# Building a minibinder against YbeY, round by round

The target is the endoribonuclease YbeY from Bacillota.

Target sequence: MPLITAVVPEDLDVRMEWFELLQQVGEEMLDQEGMTGAEVSLLLTNDTHIHELNKKWRGIDAPTDVLSFALREGERILLPAEGQPELLGDVVISVPRAQIQAEKYDHSVERELAFLLTHGILHLLGYDHQTRSDAETMEIRQEAVLSDLGLGRRGRGV

Starting minibinder: SDEEVDILESLLRRLIRESRINPANREELAIKRFIAYAILGDEDATDEEIRAVIQEIQDFLSQ

Folding the sequences together gives this model.
Amino acid sequence: MPLITAVVPEDLDVRMEWFELLQQVGEEMLDQEGMTGAEVSLLLTNDTHIHELNKKWRGIDAPTDVLSFALREGERILLPAEGQPELLGDVVISVPRAQIQAEKYDHSVERELAFLLTHGILHLLGYDHQTRSDAETMEIRQEAVLSDLGLGRRGRGV
Amino acid sequence: SDEEVDILESLLRRLIRESRINPANREELAIKRFIAYAILGDEDATDEEIRAVIQEIQDFLSQ
């Protein structure tokens, strides 16, 4: 299974079916990107914890919906040990923030969680969205996976 | 130094392995991986800062 999952705190309001879905999302995203068999660490958490990580490690004193920490970034690429899957890095998602965004955009929490996960995975693989062309590339790749899994968007540009 | 970098890379590999086999501490393991990776990529990190990170990770893993 491609996701190494954790929930913090343990009493965070999460549903078991989300983990099965997100495993499928992660698998399809990695397959699409030619990274079959790689792993991603996924942490589902609350606004308080993701805020602490955002402040401590990026200097941004605000909650955020997703953070990603790539192991392939820069000149220091840590190759996997022989016979071990490559861990691409960590994706951290705030469940309460995802719930608020799902309501705002009028789609399911499942769609929003999958969107944030695919976004985080693409960042781990070195995609960015600094230009319009880069942003369009990410949107196309994310929507292909989401649509294939029945999580297609309603609305503009996605 | 090169020796300290080698130690930190070894600790990072160990943190990754622990994340796969020990789900109870995955959040803390991820934080330690991030700290290790951040200091490895910091050109301005002092030897004292690197040694402090090494010590923190070693203490965590020895629990």

The structures and binding effects described here all come from computation; none was measured in the laboratory.

## Where helix 1 meets E39 and P85

Round 1 put three mutations into the starting design: R20K, R26W and I35E. Together they are expected to leave binding about as it is, so the starting design remained the parent. In the parent, the binder's R20, on helix 1, formed a salt bridge with target E39, hydrogen-bonded to Q84 and the backbone of P85, and packed against P85. K20 kept only a contact with I4. On helix 2, R26 had packed on I4 and A6 and hydrogen-bonded to the backbone of T5, whereas W26 lay against A6 and L43. E35 still touched W57, as I35 had. The binder also shifted: L12 exchanged L78 for L71, R13 lost its hydrogen bond to the backbone of L79, R17 gained one to Q84, and F34 reached L53. The likeliest reading is that gains and losses roughly cancelled.

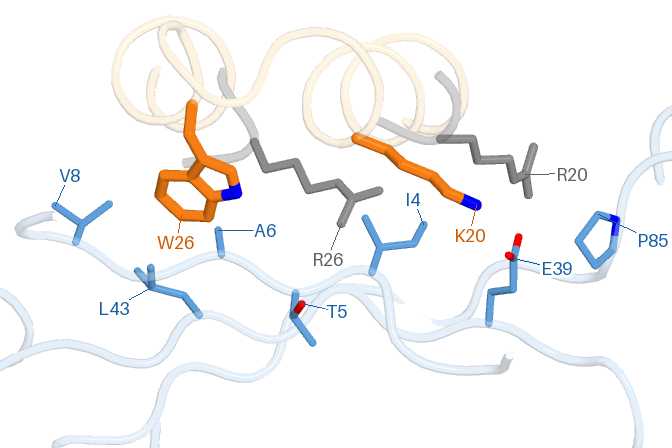
Binder mutations R26W and R20K, with the old side chains in gray, the new ones in orange and target residues including I4, A6, E39, L43 and P85 in blue. In every panel, a dashed line is a polar contact in that particular model; the text counts only contacts that most of the models share.

Round 2 tested R20F alone. The predicted outcome of R20F for engagement of the target was a loss, and the parent stood. This is the same helix 1 position, where the arginine served target E39, Q84 and P85 at once. The model gave no dependable placement for the variant, so its new contacts cannot be read. A reasonable inference is that phenylalanine, having no charge, cannot replace the salt bridge to E39.

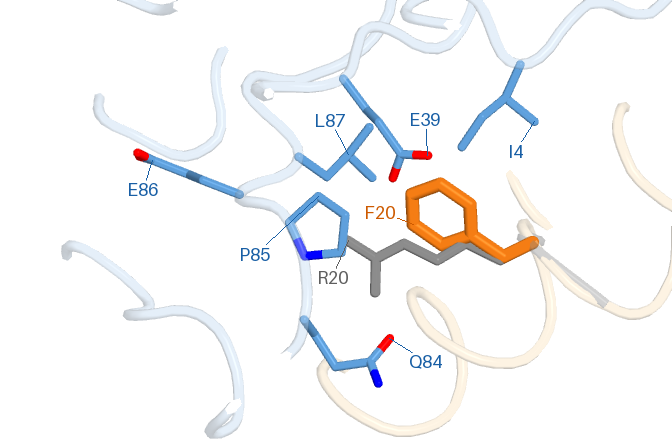
Binder mutation R20F, laid onto the earlier design's pose, near target residues I4, E39, Q84 and P85.

## Both helices across the L71 to L87 loops

Round 3 combined I16M, A30N and Y37Q. The computed entry for this trio lists its effect on binding as unfavorable, and none of it was kept. In the parent, I16 on helix 1 packed against target L87. On helix 2, A30 sat close to D90 with little real contact, while Y37 packed on L71 and E73 and hydrogen-bonded to their backbone. The variant's pose was too uncertain to show what replaced these contacts. Q37 may be part of the problem, since it gives up tyrosine's aromatic ring without bringing a charge to the spot beside E73, but the three changes were never separated.

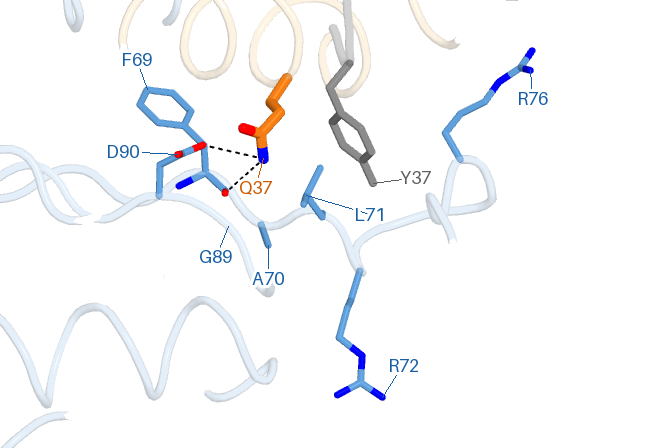
Binder mutation Y37Q near target residues F69, A70, L71, R76 and D90.

Round 4 combined L12M, I16L and A30G. If the binder is given these three mutations, it will likely bind the target worse, so the parent was unchanged. L12 and I16 are helix 1 residues that packed on target L78 and L87 respectively, and A30 is the small helix 2 residue near D90. Methionine and leucine are still nonpolar, and glycine merely removes a methyl group. The known contacts therefore do not explain the loss, and no reliable pose emerged to help.

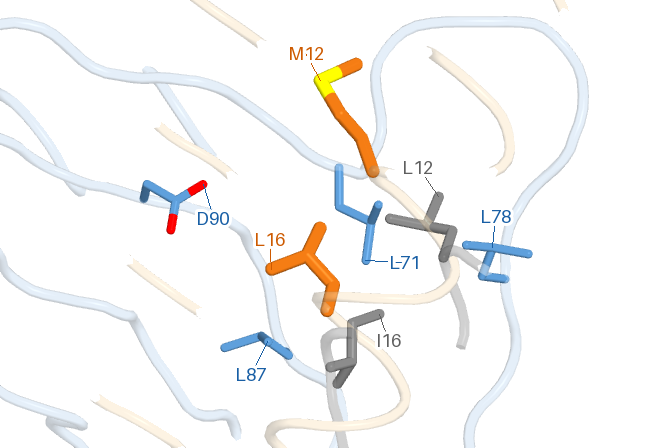
Binder mutations I16L and L12M near target residues L71, L78, L87 and D90.

Round 5 made one change, I35V. Modeling suggested that, upon I35V, the binder retained about the same affinity for the target, and the parent was kept. I35 lies on helix 2 and packs on target W57. V35 did the same, and no other contact changed. Valine is slightly smaller but equally nonpolar, which probably explains why so little happened.

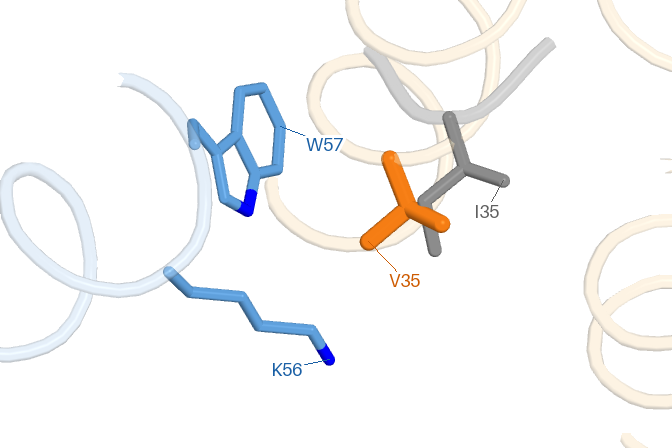
Binder mutation I35V near target residues K56 and W57.

Round 6 joined E9Q, R33G and Y37D. The combination is expected to weaken binding, and it was dropped. E9, on helix 1, had a salt bridge with target R76. R33, on helix 2, packed on L87 and formed a salt bridge with D90. Y37 held L71 and E73. The model could not place the variant with any certainty. Charge offers one plausible reason: D37 brings an acid towards the acidic E73, while G33 takes away the base that faced D90. How the blame divides among the three is unknown.

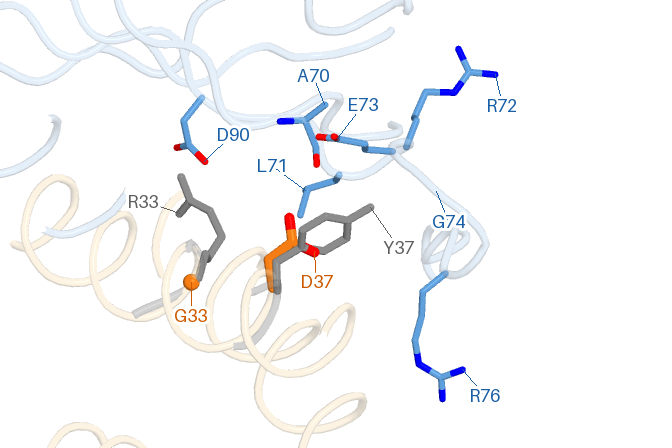
Binder mutations Y37D and R33G, laid onto the earlier design's pose, near target residues L71, E73, R76 and D90.

Round 7 placed tyrosine at three positions: E9Y, R33Y and L40Y. The predicted outcome of the set for engagement of the target was a loss, leaving the parent in place. In the parent, E9 paired with target R76 from helix 1, L40 packed on that same arginine from helix 2, and R33 paired with D90. With the pose unresolved, none of the new tyrosines can be assigned a contact. Y33 is uncharged and so cannot restore the salt bridge to D90, which may have contributed.

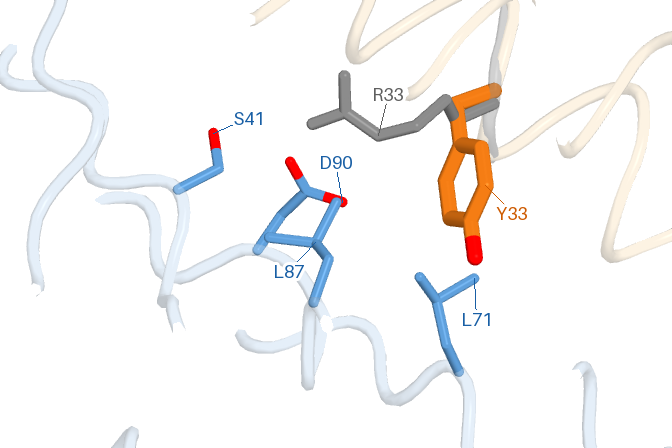
Binder mutation R33Y, laid onto the earlier design's pose, near target residues S41, L71, L87 and D90.

Round 8 brought in E9Q, R13W and A30E. The computed entry for this group lists its effect on binding as unfavorable, and the parent was retained. R13, on helix 1, had packed on target L78 and hydrogen-bonded to the backbone of L79; E9 had its salt bridge with R76. The model was again unsure where the variant sits. At position 30, on helix 2, glutamate would place a negative charge near the negative D90, a likely source of repulsion, though the other two mutations could matter as much.

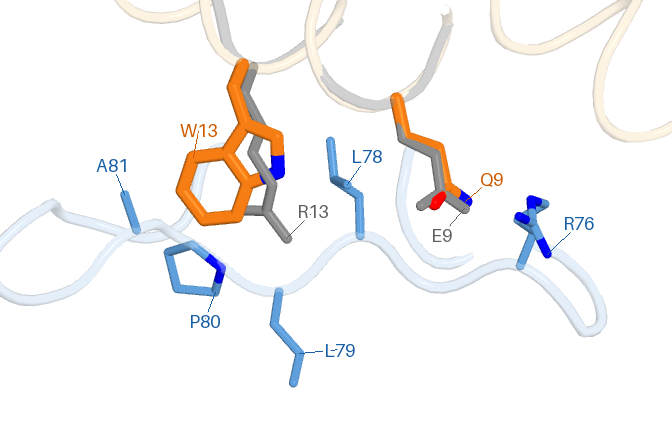
Binder mutations R13W and E9Q, laid onto the earlier design's pose, near target residues R76, L78, L79 and P80.

Round 9 tried L12M, R33Q and L40Q. If the binder is given all three, it will likely bind the target worse, so nothing was carried forward. The parent's L12 packed on target L78, its R33 paired with D90 and packed on L87, and its L40 lay against R76. No trustworthy pose shows what the replacements do. Glutamine is polar but uncharged, so losing the R33 salt bridge is a fair suspect; this trio cannot single it out.

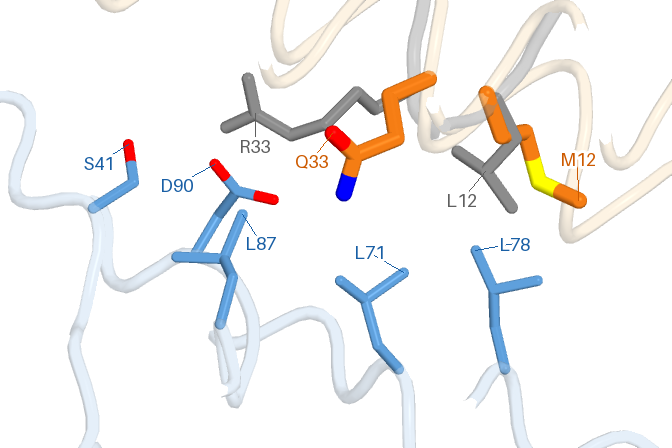
Binder mutations R33Q and L12M, laid onto the earlier design's pose, near target residues L71, L78, L87 and D90.

## The helix 2 face over the strands and W57

Round 10 tested E27Q alone. Modeling suggested that, upon E27Q, the binder retained roughly its affinity for the target, and the parent stayed. E27, on helix 2, had packed on target V8, L43 and H49 and hydrogen-bonded to H49. Q27 kept only a faint contact with V8. The binder shifted as well: F34 gained L53 and Y37 gained packing and a hydrogen bond at D90, while L12 lost L78, R20 lost the backbone of P85 and I35 lost W57. The new contacts probably offset the missing ones.

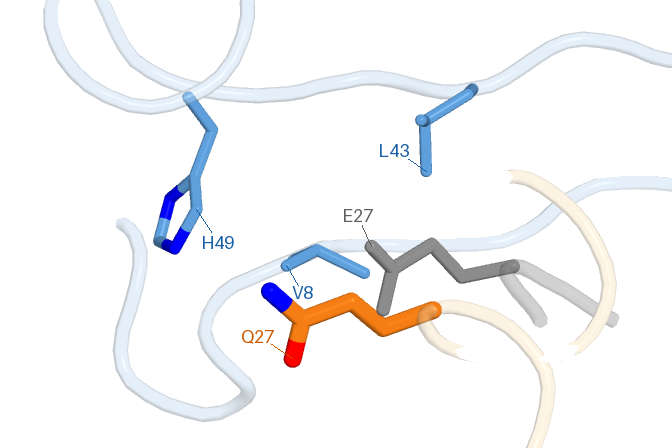
Binder mutation E27Q near target residues V8, L43 and H49.

Round 11 tested F34V alone. The mutation is expected to leave binding much as it is, and the parent did not change. F34, on helix 2, had packed on target W57 and F69. V34 gave up W57, kept F69 and added L53 and D90. Elsewhere, V5 reached R76 and Y37 reached G89 and D90, but R26 lost A6 and the backbone of T5. Valine is smaller yet still nonpolar, which suits F69 and L53, and this may be why the cost was small.

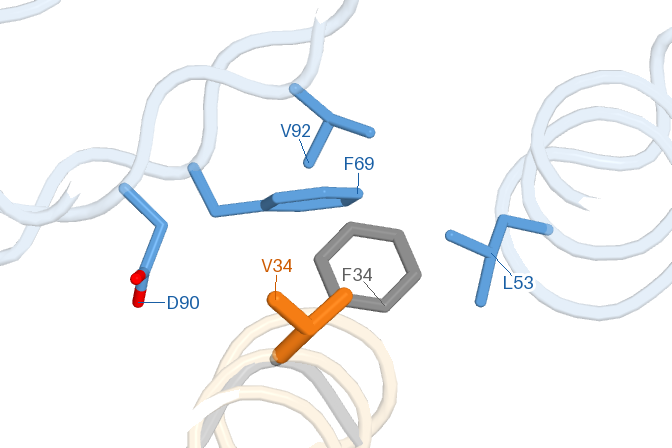
Binder mutation F34V, with the old binder laid onto the new pose, near target residues L53, F69, D90 and V92.

Round 12 combined R26H, A30L and F34M, all on helix 2. The predicted outcome of the trio for engagement of the target was a large improvement, and the design carrying all three became the parent. H26 packed on target I4, T5, A6, S41 and L43 and hydrogen-bonded to S41, a wider footprint than R26 had. L30 now packed on D90, which A30 had hardly reached. M34 kept the contacts with W57 and F69. The broader reach of H26, polar enough to bond with S41, is a plausible contributor, but the three mutations were not tested apart.

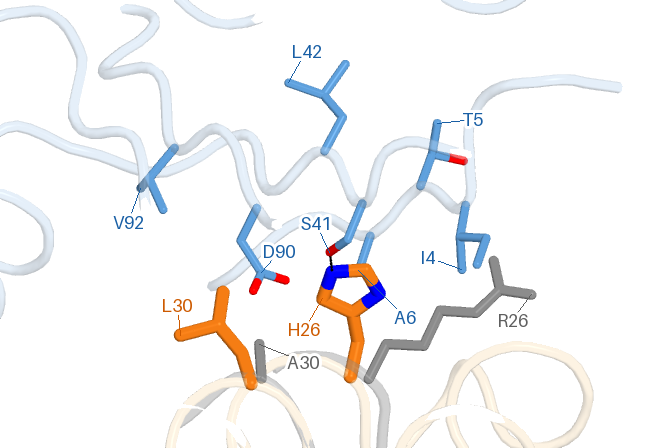
Binder mutations R26H and A30L near target residues I4, T5, A6, S41 and D90.

## The R76 and E73 end, and R20 again

Round 13 added V5A, Y37D and L40K to the new parent. The computed entry for the set lists its effect on binding as strongly unfavorable, and it was discarded. In this parent, Y37 packed on target L71 and E73 and hydrogen-bonded to the backbone of E73 and R76. L40 packed on R76 and made a hydrogen bond to it through its own backbone, while V5, on helix 1, only grazed R76. The variant's pose could not be trusted. Like charges may have met in two places, with D37 near E73 and K40 near R76.

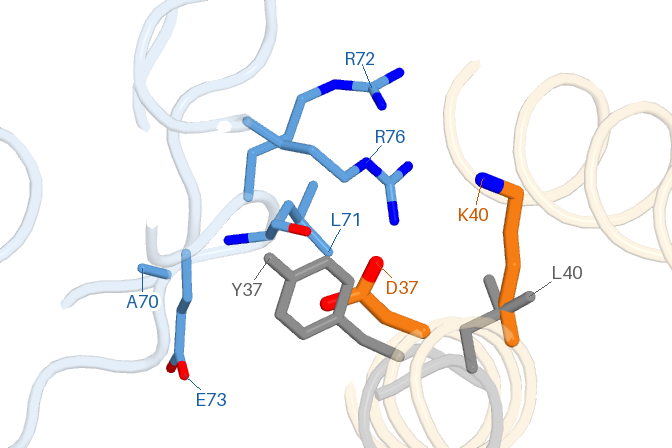
Binder mutations Y37D and L40K near target residues L71, E73 and R76.

Round 14 tested R20V alone. If the binder is given R20V, it will likely bind the target worse, and the parent was kept. R20 had paired with target E39, packed on E39 and P85, and hydrogen-bonded to the backbone of P85; V20 touched only I4. As the binder shifted, Y37 gained F69 and D90, but E9 lost R76 and L78, and L12 lost L78. Valine, like the phenylalanine tried here earlier, has no charge to offer E39, which is the simplest explanation.

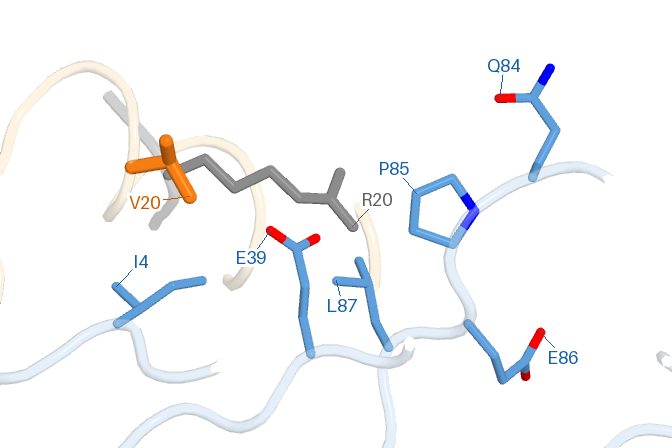
Binder mutation R20V near target residues I4, E39, Q84 and P85.

Round 15 combined E9I, M34Y and L40Q. Modeling suggested that, upon these mutations, the binder lost a great deal of affinity for the target, so the parent stood. E9 had paired with target R76 and packed on L78, M34 had packed on W57 and F69, and L40 had contacted R76. The new arrangement could not be modelled reliably. Y34 would bring a polar hydroxyl to a position where phenylalanine, valine and methionine had all been accepted, so polarity may matter there, but the other two mutations are equally open to suspicion.

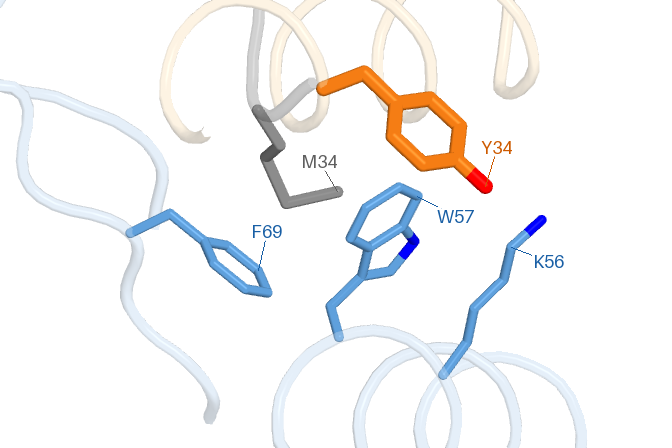
Binder mutation M34Y, laid onto the earlier design's pose, near target residues K56, W57 and F69.

## The middle of helix 1 and the turn into helix 2

Round 16 tested I16W alone. The mutation is expected to improve binding, and it was carried forward into a new parent. I16 had packed only on target L87. W16 packed on I4, E39, V40, S41, L71, L87 and G89, and hydrogen-bonded to E39. R20 gained I4 and L30 gained F69. There were costs: E9 lost its salt bridge with R76, and R20 lost its packing on E39 and its bond to the backbone of P85. The large aromatic side chain probably more than repaid them by covering so much more of the target.

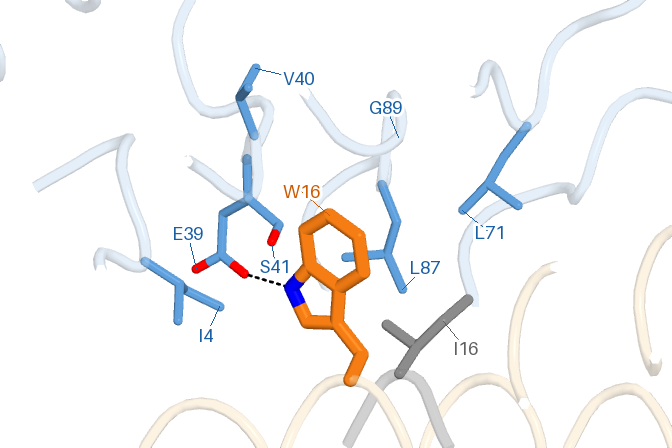
Binder mutation I16W near target residues I4, E39, V40, S41, L71, L87 and G89.

Round 17 combined P23K, E27L and Y37K. The predicted outcome of the three for engagement of the target was an improvement, and all were carried into the parent. P23, in the loop between the helices, had barely met target A6 and V8; K23 hydrogen-bonded to the backbone of T5. E27 had a hydrogen bond to H49, while L27 packed on L43, H49 and L53. K37 gave up Y37's contacts with L71 and R76, but packed on A70 and E73, hydrogen-bonded to the backbone of A70 and formed a salt bridge with E73. I31 lost W57. The opposite charges of K37 and E73 are a likely help, though no mutation was isolated.

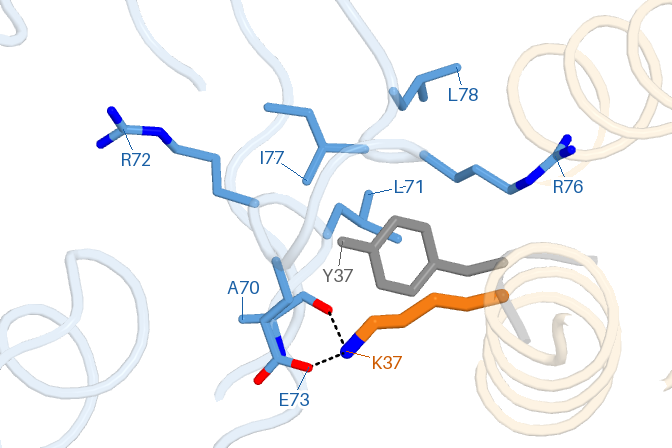
Binder mutation Y37K near target residues A70, L71, E73 and R76.

Round 18 combined E9I, W16L and K37Y. The computed entry for the group lists its effect on binding as strongly unfavorable, and the parent was kept. E9 had packed on target L78, but I9 found no lasting partner. L16 held only I4 and L87 of the many residues W16 had touched. Y37 packed on F69, L71, G89 and D90 and hydrogen-bonded to D90, losing the salt bridge with E73. The pose moved: R13 exchanged L78 and the backbone of L79 for Q84, K23 lost the backbone of T5, H26 gained V8, and R33 gained a hydrogen bond to S41. The smaller L16 may well account for part of the loss.

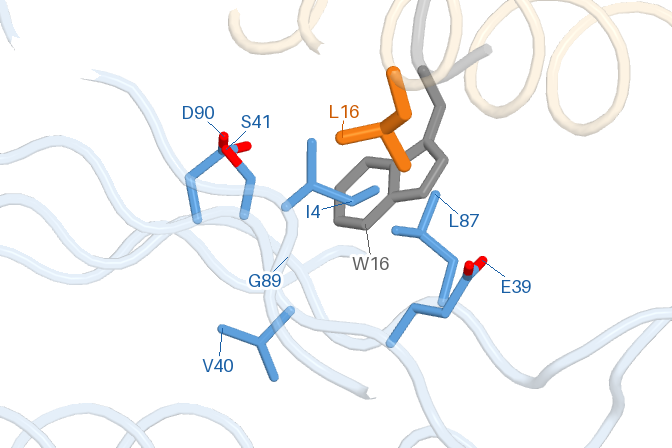
Binder mutation W16L near target residues I4, E39, V40, S41, L87 and G89.

Round 19 combined H26L, L27H and R33L. If the binder is given these mutations, it will likely bind the target far worse, and they were not kept. H26 had packed on target A6 and L43 and hydrogen-bonded to S41, L27 had packed on L43, H49 and L53, and R33 had paired with D90. No confident placement of the variant was available. Uncharged L33 leaves D90 without its partner, a plausible part of the loss, but the three effects remain entangled.

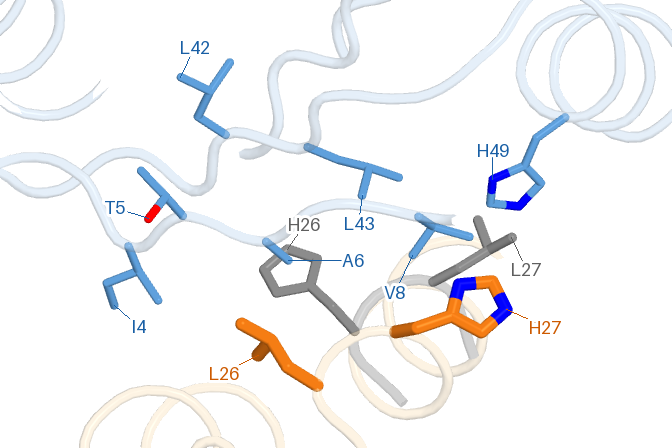
Binder mutations H26L and L27H near target residues I4, A6, V8, L43 and H49.

## The best design

The overall best was the parent left by round 17. It carries R26H, A30L, F34M, I16W, P23K, E27L and Y37K, and is predicted to bind far better than the starting design.

Final minibinder: SDEEVDILESLLRRLWRESRINKANHLELLIKRMIAKAILGDEDATDEEIRAVIQEIQDFLSQ

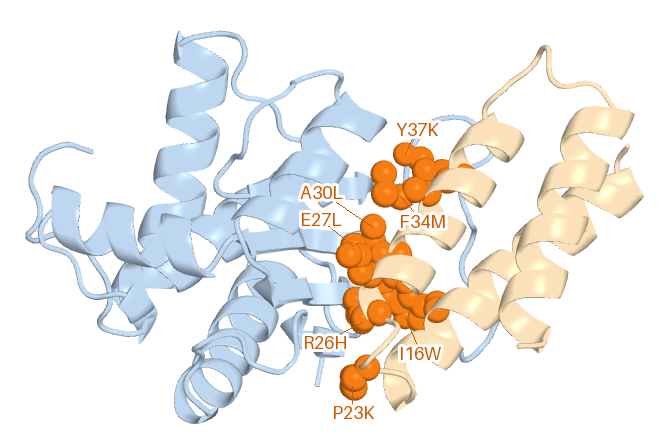
The whole final complex, with the target in pale blue, the binder in pale orange and the side chains that differ from the start shown as orange spheres.

## What this target wants from a binder

The clearest lessons come from single mutations. At position 16, the predictions favor tryptophan, which spreads across target I4, the E39 to S41 strand, L71, L87 and G89. Leucine and methionine appeared there only in losing combinations. At position 20, they favor arginine facing E39: valine and phenylalanine each lost predicted affinity, while lysine was tolerated within a neutral trio.

Other preferences are less certain because mutations came together. Position 33 is best left as arginine opposite D90; glycine, tyrosine, glutamine and leucine all sat in losing sets. Position 37 seems to suit lysine beside E73, and aspartate there is best avoided. Histidine at 26, near S41, and leucine at 30, near F69 and D90, arrived together in a large predicted gain. Position 27 appears to suit leucine against L43, H49 and L53, although glutamine in place of the original glutamate cost little.

Near W57 and F69, position 34 accepted several nonpolar side chains, while tyrosine appeared only in a losing set. Position 35 is forgiving. At position 40, leucine beside R76 was never bettered, and lysine risks repulsion. Position 9 is unresolved: its replacements all came in losing groups, yet its salt bridge with R76 disappeared in a round that improved predicted binding.

Overall, the predictions favor a broad aromatic at the middle of helix 1, nonpolar side chains over the L43, L53, W57 and F69 surface, and basic ones facing E39, E73 and D90. They advise against acids near E73 or D90, and against giving up the charge at positions 20 and 33.